The target is large ribosomal subunit protein bL9c from the red algal family Bangiaceae, possibly just one domain of it. The site spans two helical stretches and the loop that follows the second, and the binder is a 120-residue nanobody.

Target sequence: MSKKIIQVVLKENIQKLGKSNDVVKVATGYARNFLIPNKMASVATVGMLNQQKLYAAIKEKKIIFAKENARKTQQLLEEIQKFSISKKTGDGETIFGSVTEKEISQIIKNTTNVDIDKQNILIPEIKTIGLYNIEIKLFNQVTANIQLQVLPESN

Starting nanobody: QVQLVESGGGLVQAGGSLRLSCAASGSISRILLMGWYRQAPGKQREVVATSFAADLIKYADSVKGRFTISRDNDKNTVDLQMNNLKPEDTADYYCRALVEYAPGVYEYYWGQGTQVTVSS

Folding the sequences together gives this model.
């Protein structure tokens, strides 16, 4: 005999099944004898299923829109390609301190008026003058690759 | 919601000068860049000059020293002064802008284009 399946709406996070408000397919016995009696789920109505489909579509459109917006930022940054910072130097080509993600975020803001979260800026250790490759994670699978030129500051 | 309108194209003799202008209008919070592209017959559209924020300007190598881009943020206009024109500069010239029309939300806009013909 085949087991029957029903759709239920979860009322709480259930490990390996789903998160609260997810619509999931489960065995009828599991739902009726465990999930529903314990108020861990309810039977999904046609109205609930239609609402979940609408919510999922809206969420997908928001993700697509955010990704497209990030690609425009990526294009802007890569059209500039090279950003510059001046740092005071000590002996030879060594700079005082280092170049930080915060400083790079500020240079980008000053140059483009775009706000970049410093947590999304991936840099090597920068303690000397030179040219460095910088990765900026703008969105899932949207990364800008730019260069930072570290120049000596004249006194 | 944003419109870019170019003007100033036309026929000019080699060695001559021409000034293109582009005005942006509509629902604009701010403009992150304005610039000029061109497309010659049978060729891909290429960048000519771009004005970014903070007075950063970039030119294509083929026009450096001959073309000057300038931007008026009060009027939302960008001009391209083209000097010492060559027959190779013959193309349709397009204005482009990256506009922030809501906080953190961006869109590229293109103008309809203006024809520049440089005769020998």
């Amino acid at each position: 005999m085949s087991k029957k399946i029903i759709q239920v709406v979860l009322k709480e996070n259930i490990q390996k099944l789903g998160k609260s408000n997810d619509v999931v397919k489960v065995a009828t016995g599991y739902a009726r004898n465990f999930l529903i009696p314990n108020k861990m789920a309810s039977v999904a109505t046609v109205g609930m299923l239609n609402q979940q489909k609408l919510y999922a579509a809206i969420k997908e459109k928001k993700i697509i829109f955010a990704k497209e917006n990030a690609r425009k930022t990526q294009q802007l940054l890569e059209e500039i390609q090279k950003f510059s910072i001046s740092k005071k130097t000590g002996d030879g080509e060594t700079i005082f301190g280092s170049v930080t993600e915060k400083e790079i975020s500020q240079i980008i803001k000053n140059t483009t008026n775009v706000d970049i979260d410093k947590q999304n800026i991936l840099i090597p250790e920068i303690k000397t003058i030179g040219l460095y490759n910088i990765e900026i994670k703008l969105f899932n699978q949207v990364t800008a690759n730019i260069q930072l030129q570290v120049l000596p500051e004249s006194n | 919601q944003v419109q870019l309108v170019e003007s100033g194209g036309g026929l000019v003799q080699a060695g001559g000068s021409l000034r293109l202008s582009c005005a942006a209008s509509g629902s604009i919070s701010r403009i992150l860049l304005m610039g000029w592209y061109r497309q010659a017959p049978g060729k891909q559209r290429e960048v000519v000059a771009t004005s970014f924020a903070a007075d950063l300007i970039k030119y294509a190598d083929s026009v450096k020293g001959r073309f000057t881009i300038s931007r008026d943020n009060d009027k939302n206009t960008v001009d391209l002064q083209m000097n010492n024109l060559k027959p190779e500069d013959t193309a349709d010239y397009y204005c482009r802008a990256l506009v922030e029309y809501a906080p953190g939300v961006y869109e590229y806009y293109w103008g309809q284009g203006t024809q520049v013909t440089v005769s020998s």

All structures and binding effects here are computational predictions, with no experimental measurements behind them. Numbering runs sequentially along each chain, not by an antibody scheme.

At the start, the nanobody's CDR3 follows the target helix from F65 to E79, while CDR1 and CDR2 reach L76, E79, I80 and the region around T112 and N113. Each step mutates the best design so far and is compared with it.

## Step 1: F52->M

F52->M in CDR2 is predicted to weaken binding sharply. The original ring rests against target L76, E79 and I80, and the methionine variant has no reliable docked position. Methionine is also hydrophobic, so the patch may prefer a broad, rigid ring to a flexible chain. F52 stays.

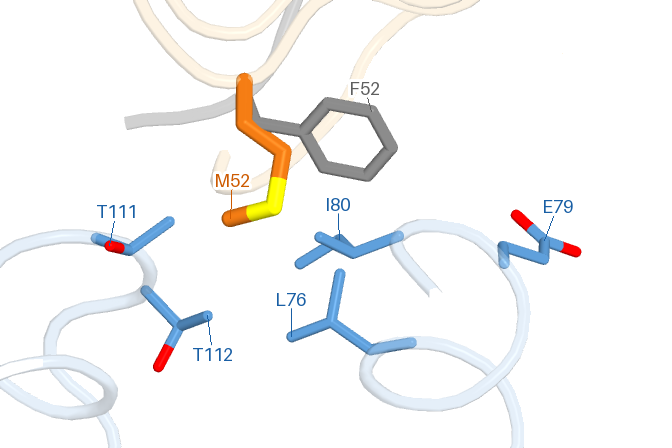
F52->M beside target L76, E79 and I80, with the old side chain gray, the new one orange and target residues blue. Throughout, dashed lines are the polar contacts of just the one model drawn; the text goes by what most predictions agree on, which may be fewer bonds.

## Step 2: L98->R

With L98->R in CDR3, predicted affinity decreases steeply. The leucine touches target L76, whereas the arginine variant cannot be placed with confidence. A long, charged side chain is probably a poor partner for this nonpolar spot, and the mutation is dropped.

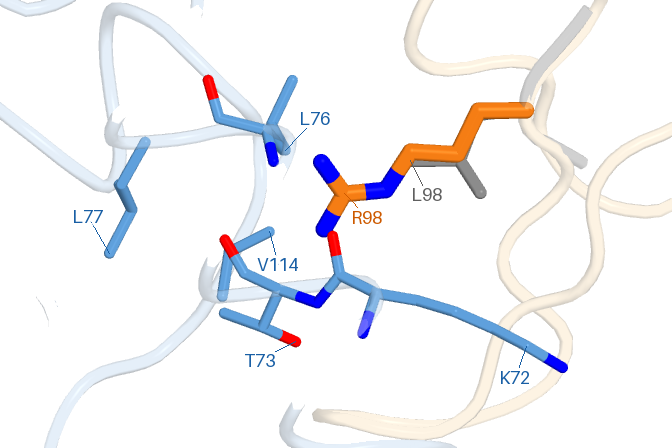
L98->R, overlaid on the earlier pose, near target K72, T73 and L76.

## Step 3: K58->R

K58->R in CDR2 is computed to be strongly unfavorable. The lysine hydrogen-bonds to the backbone of target E79 and I80, and with arginine the complex becomes uncertain. Both are positive, so the wider, planar tip of arginine may simply fit these backbone groups badly. The starting design remains the best so far.

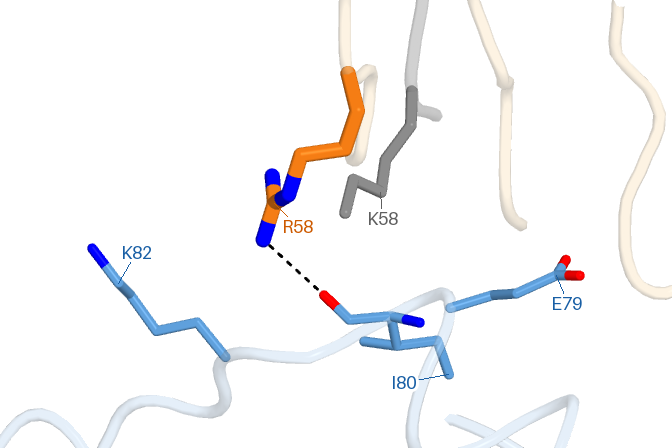
K58->R near target E79, I80 and K82.

## Step 4: A54->G/Y106->L

The pair A54->G/Y106->L outperforms the starting design in silico. In CDR2, A54 only grazes target N110 and T111, while G54 makes a backbone-to-backbone hydrogen bond with T111. Removing the methyl group plausibly lets the chains approach more closely. In CDR3, L106 keeps the tyrosine's backbone bonds to target N69 and K72 and lies against both residues.

Elsewhere, binder L32 and L33 pick up target L76 and binder L56 reaches T111, while F52 loses touch with E79 and A53 with T112. Neither mutation can be credited alone, and both are carried forward.

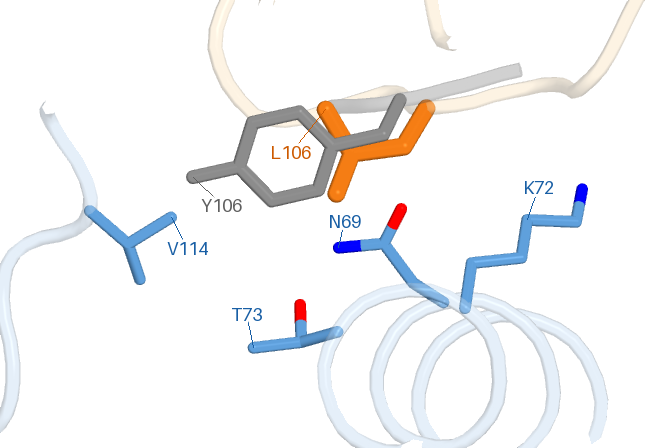
Y106->L beside target N69, K72 and T73.

## Step 5: S29->L

Predicted affinity increases with S29->L in CDR1. Neither side chain has a lasting contact with the target, but binder F52 regains target E79 and binder A53 regains T112. The effect may be indirect, perhaps through the shape of CDR1. This becomes the best design so far.

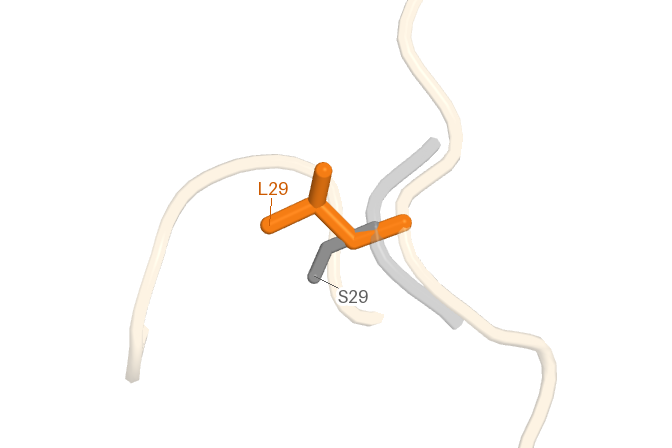
S29->L, with no target residue close enough to draw.

## Step 6: L32->N

L32->N in CDR1 is predicted to strengthen binding. It trades a hydrophobic contact with target L76 for a hydrogen bond to the backbone of T112. Binder A53 also gains a backbone bond with T111 and a contact with N113, although binder R30 loses its bond to the N113 backbone.

A short amide seems to suit the exposed backbone at this helix end, while binder L33, F52 and L98 still cover L76. N32 is kept.

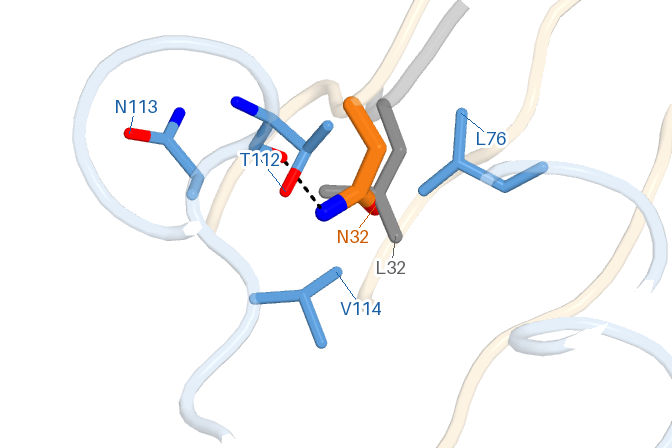
L32->N among target L76, T112, N113 and V114.

## Step 7: P103->T

P103->T in CDR3 underperforms in silico. Neither residue engages the target consistently, and binder L106 actually gains contact with target N69 and K72, so the contacts do not explain the result. Proline restricts the backbone and may help hold the CDR3 turn in shape. It stays.

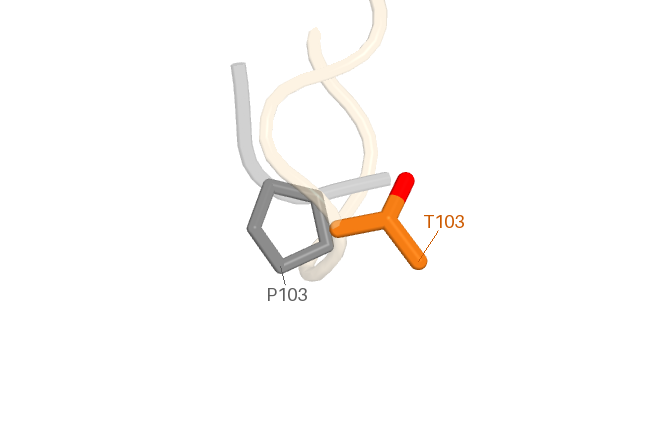
P103->T, with the old binder overlaid on the new pose and no target residue near enough to show.

## Step 8: V99->I/P103->T

Combining V99->I/P103->T is computed to be unfavorable. Both CDR3 positions lack stable target contacts before and after. Binder Y37, in the framework, gains a hydrogen bond to target E79, and L106 again settles against N69 and K72. Extra contacts evidently do not guarantee a better prediction. The shared loss of proline is the likely cause, and the pair is discarded.

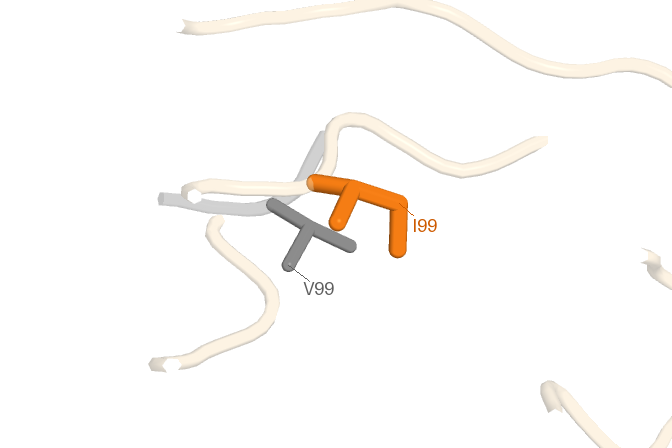
V99->I, with no target residue within drawing range.

## Step 9: F52->W/G54->S

Predicted affinity decreases greatly with F52->W/G54->S in CDR2. Beforehand, F52 covers target L76, E79 and I80 and G54 bonds to the T111 backbone; afterward, no dependable pose emerges. Both replacements add bulk, so crowding is plausible, but either could be responsible. Neither is kept.

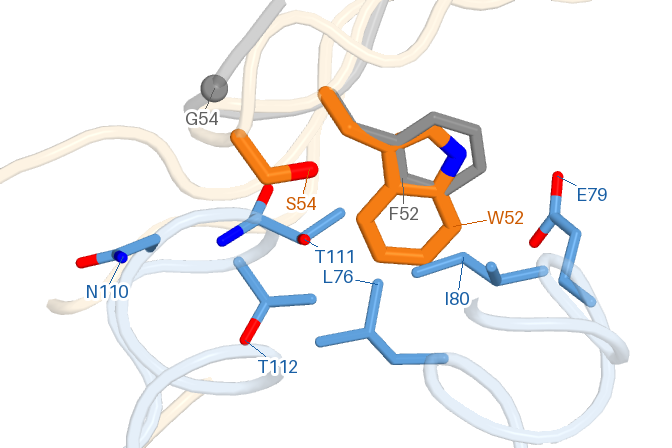
F52->W/G54->S, superimposed on the earlier pose, near target L76, E79, I80 and T111.

## Step 10: E100->R

E100->R in CDR3 is predicted to weaken binding substantially. Neither side chain holds a contact with the target, so no lost interaction accounts for this. Reversing the charge might disturb the loop or make it less compatible with the lysine-rich target. E100 is retained.

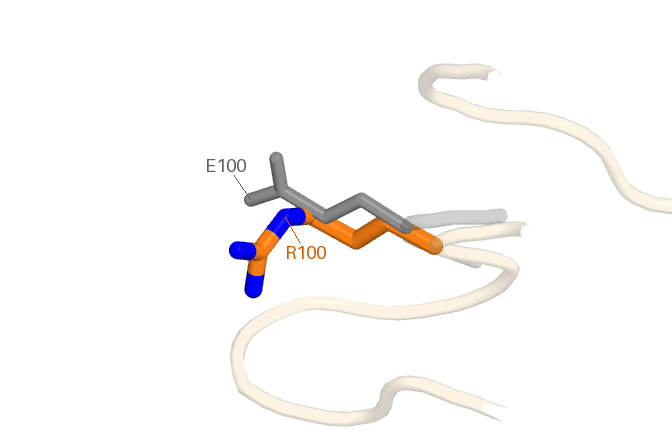
E100->R, with no target residue close enough to appear.

## Step 11: V99->I

On its own, V99->I leaves predicted affinity essentially unchanged. Both CDR3 side chains are branched and hydrophobic, and neither makes steady contact with the target. This supports P103->T as the source of the loss in step 8. The best design so far keeps V99.

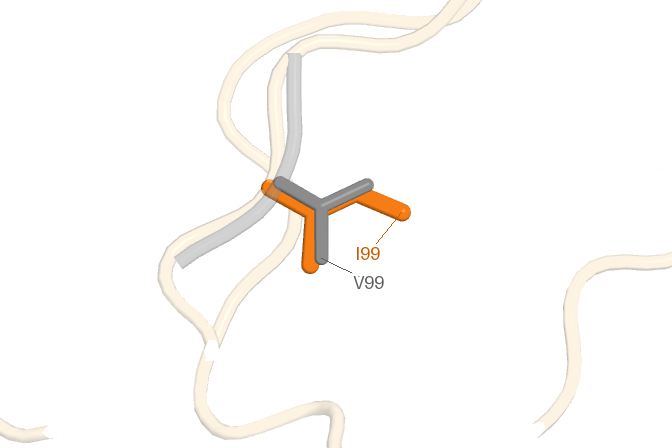
V99->I, shown without target residues because none is nearby.

## Step 12: L33->F

L33->F in CDR1 underperforms by a wide margin in silico. Both residues touch target L76, so the contacts alone give no explanation. Binder F52 and L98 share that same leucine, and another ring may be too bulky for the space. L33 stays.

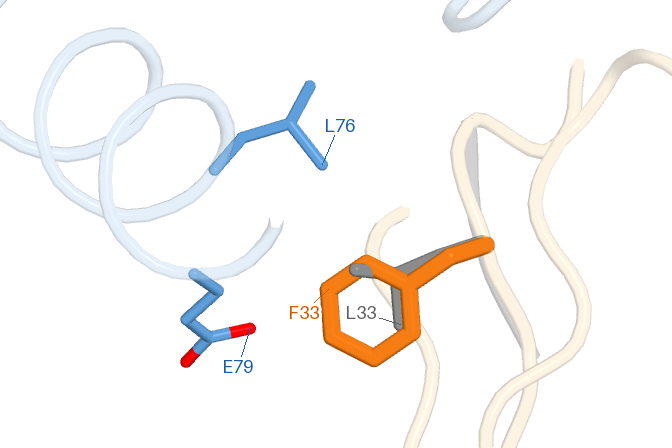
L33->F next to target L76 and E79.

## Step 13: N32->Q/G54->V

N32->Q/G54->V is computed to be highly unfavorable. Q32 keeps the hydrogen bond to the target T112 backbone and also reaches L76. V54 leans on target T111 but lacks glycine's backbone bond to it. Binder A53 loses its own T111 bond and its N113 contact, and L33 comes off L76, while L106 gains contact with K72.

The larger side chains may push CDR2 out of its close backbone pairing, though their effects cannot be separated. Both are dropped.

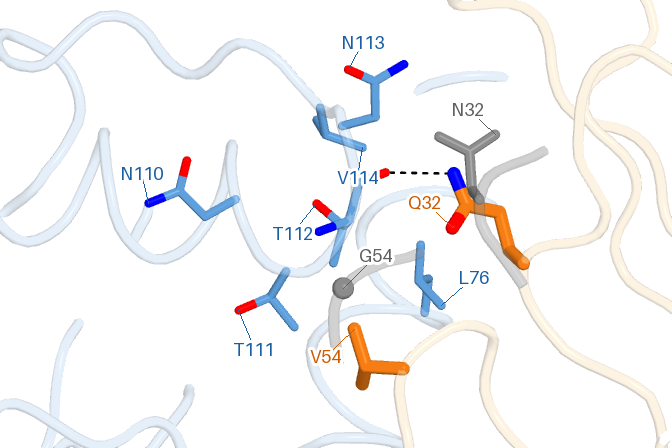
N32->Q/G54->V near target L76, T111, T112 and N113.

## Step 14: Y108->F

Y108->F in CDR3 is computed to be roughly neutral. Either ring lies against target K72 and Q75, suggesting that the hydroxyl adds little. Binder L106 loses its backbone bond to K72 with no clear predicted cost. Y108 remains.

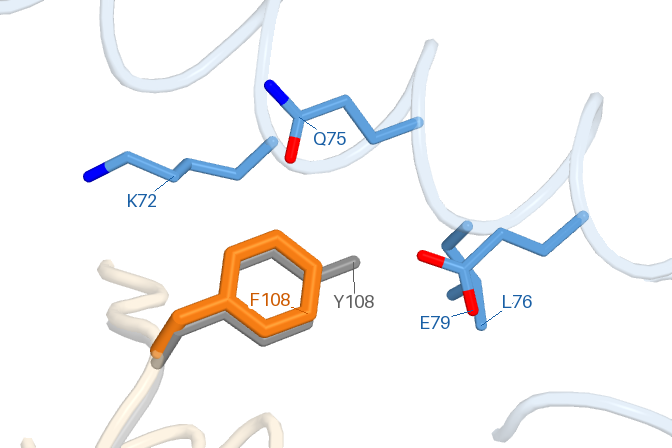
Y108->F beside target K72, Q75 and L76.

## Step 15: N32->S/F52->M

Predicted affinity decreases with N32->S/F52->M. S32 preserves the hydrogen bond to the target T112 backbone. M52 still touches L76 and I80 but exchanges E79 for T111, and binder R30 gains a salt bridge with target D115.

Unlike in step 1, the methionine variant has a defined pose, perhaps helped by the mutations kept since. Losing the ring may again be the problem, but serine is not tested alone. Neither is carried forward.

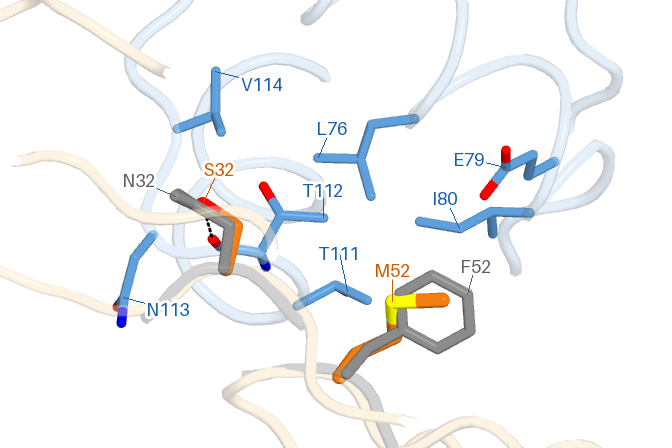
F52->M/N32->S around target L76, E79, I80, T111 and T112.

## Step 16: L98->K

L98->K in CDR3 is predicted to weaken binding severely. Leucine's contact with target L76 gives way to a complex that cannot be modelled reliably. As with arginine, a positive charge probably suits neither the nonpolar L76 nor the nearby target K72. L98 stays.

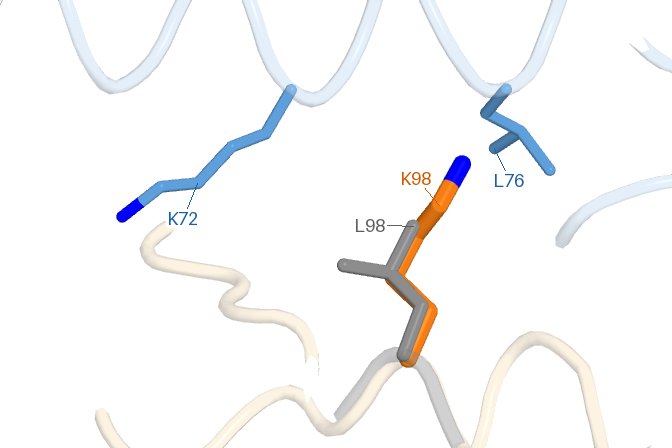
L98->K, placed on the earlier pose, near target K72 and L76.

## Step 17: L106->G

In silico, L106->G in CDR3 underperforms heavily. L106 bonds through its backbone to target N69 and K72, and the glycine variant has no convincing pose. Glycine could in principle make those bonds, but tyrosine and leucine may both steady the backbone and shield it in a way glycine cannot. The mutation is dropped.

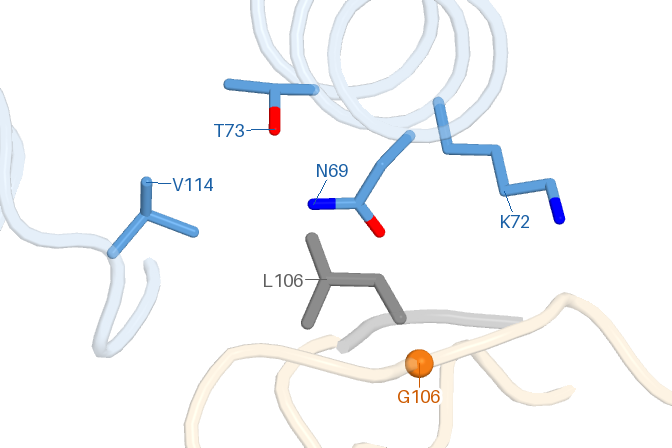
L106->G, overlaid on the earlier pose, near target N69, K72 and T73.

## The best design overall

The best design is the one from step 6, carrying S29->L/L32->N/A54->G/Y106->L. It far outperforms the start in silico, and its interface is predicted with confidence.

Final sequence: QVQLVESGGGLVQAGGSLRLSCAASGSILRINLMGWYRQAPGKQREVVATSFAGDLIKYADSVKGRFTISRDNDKNTVDLQMNNLKPEDTADYYCRALVEYAPGVLEYYWGQGTQVTVSS

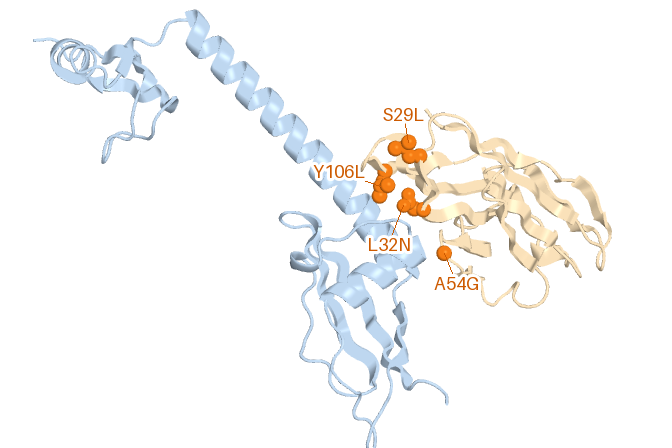
The final complex, with the target pale blue, the binder pale orange and the side chains that differ from the start as orange spheres.

## What this target wants

The predictions favor a closely fitted hydrophobic cluster over target L76 and I80, with leucines at binder 33 and 98 and phenylalanine at 52, flanked by L56. They disfavor a ring at 33, a positive charge at 98 and methionine at 52.

Around that cluster, they favor compact residues that bond to the target's backbone: N32 to T112, and A53 and G54 to T111. Variants that enlarge G54 fare badly, though always alongside another mutation. For the backbone of target E79 and I80, lysine at binder 58 is preferred to arginine.

Along CDR3, the modelled interface uses salt bridges from binder R96 to target E79 and binder E107 to target K72, plus binder V105 against F65 and a G104 backbone bond to N69, none of which is varied here. Binder 106 favors a substantial side chain such as leucine over glycine, and 108 accepts tyrosine or phenylalanine.

Positions without direct contacts matter too: the predictions favor leucine at binder 29 and keeping E100 and P103, so avoid treating them as free to change.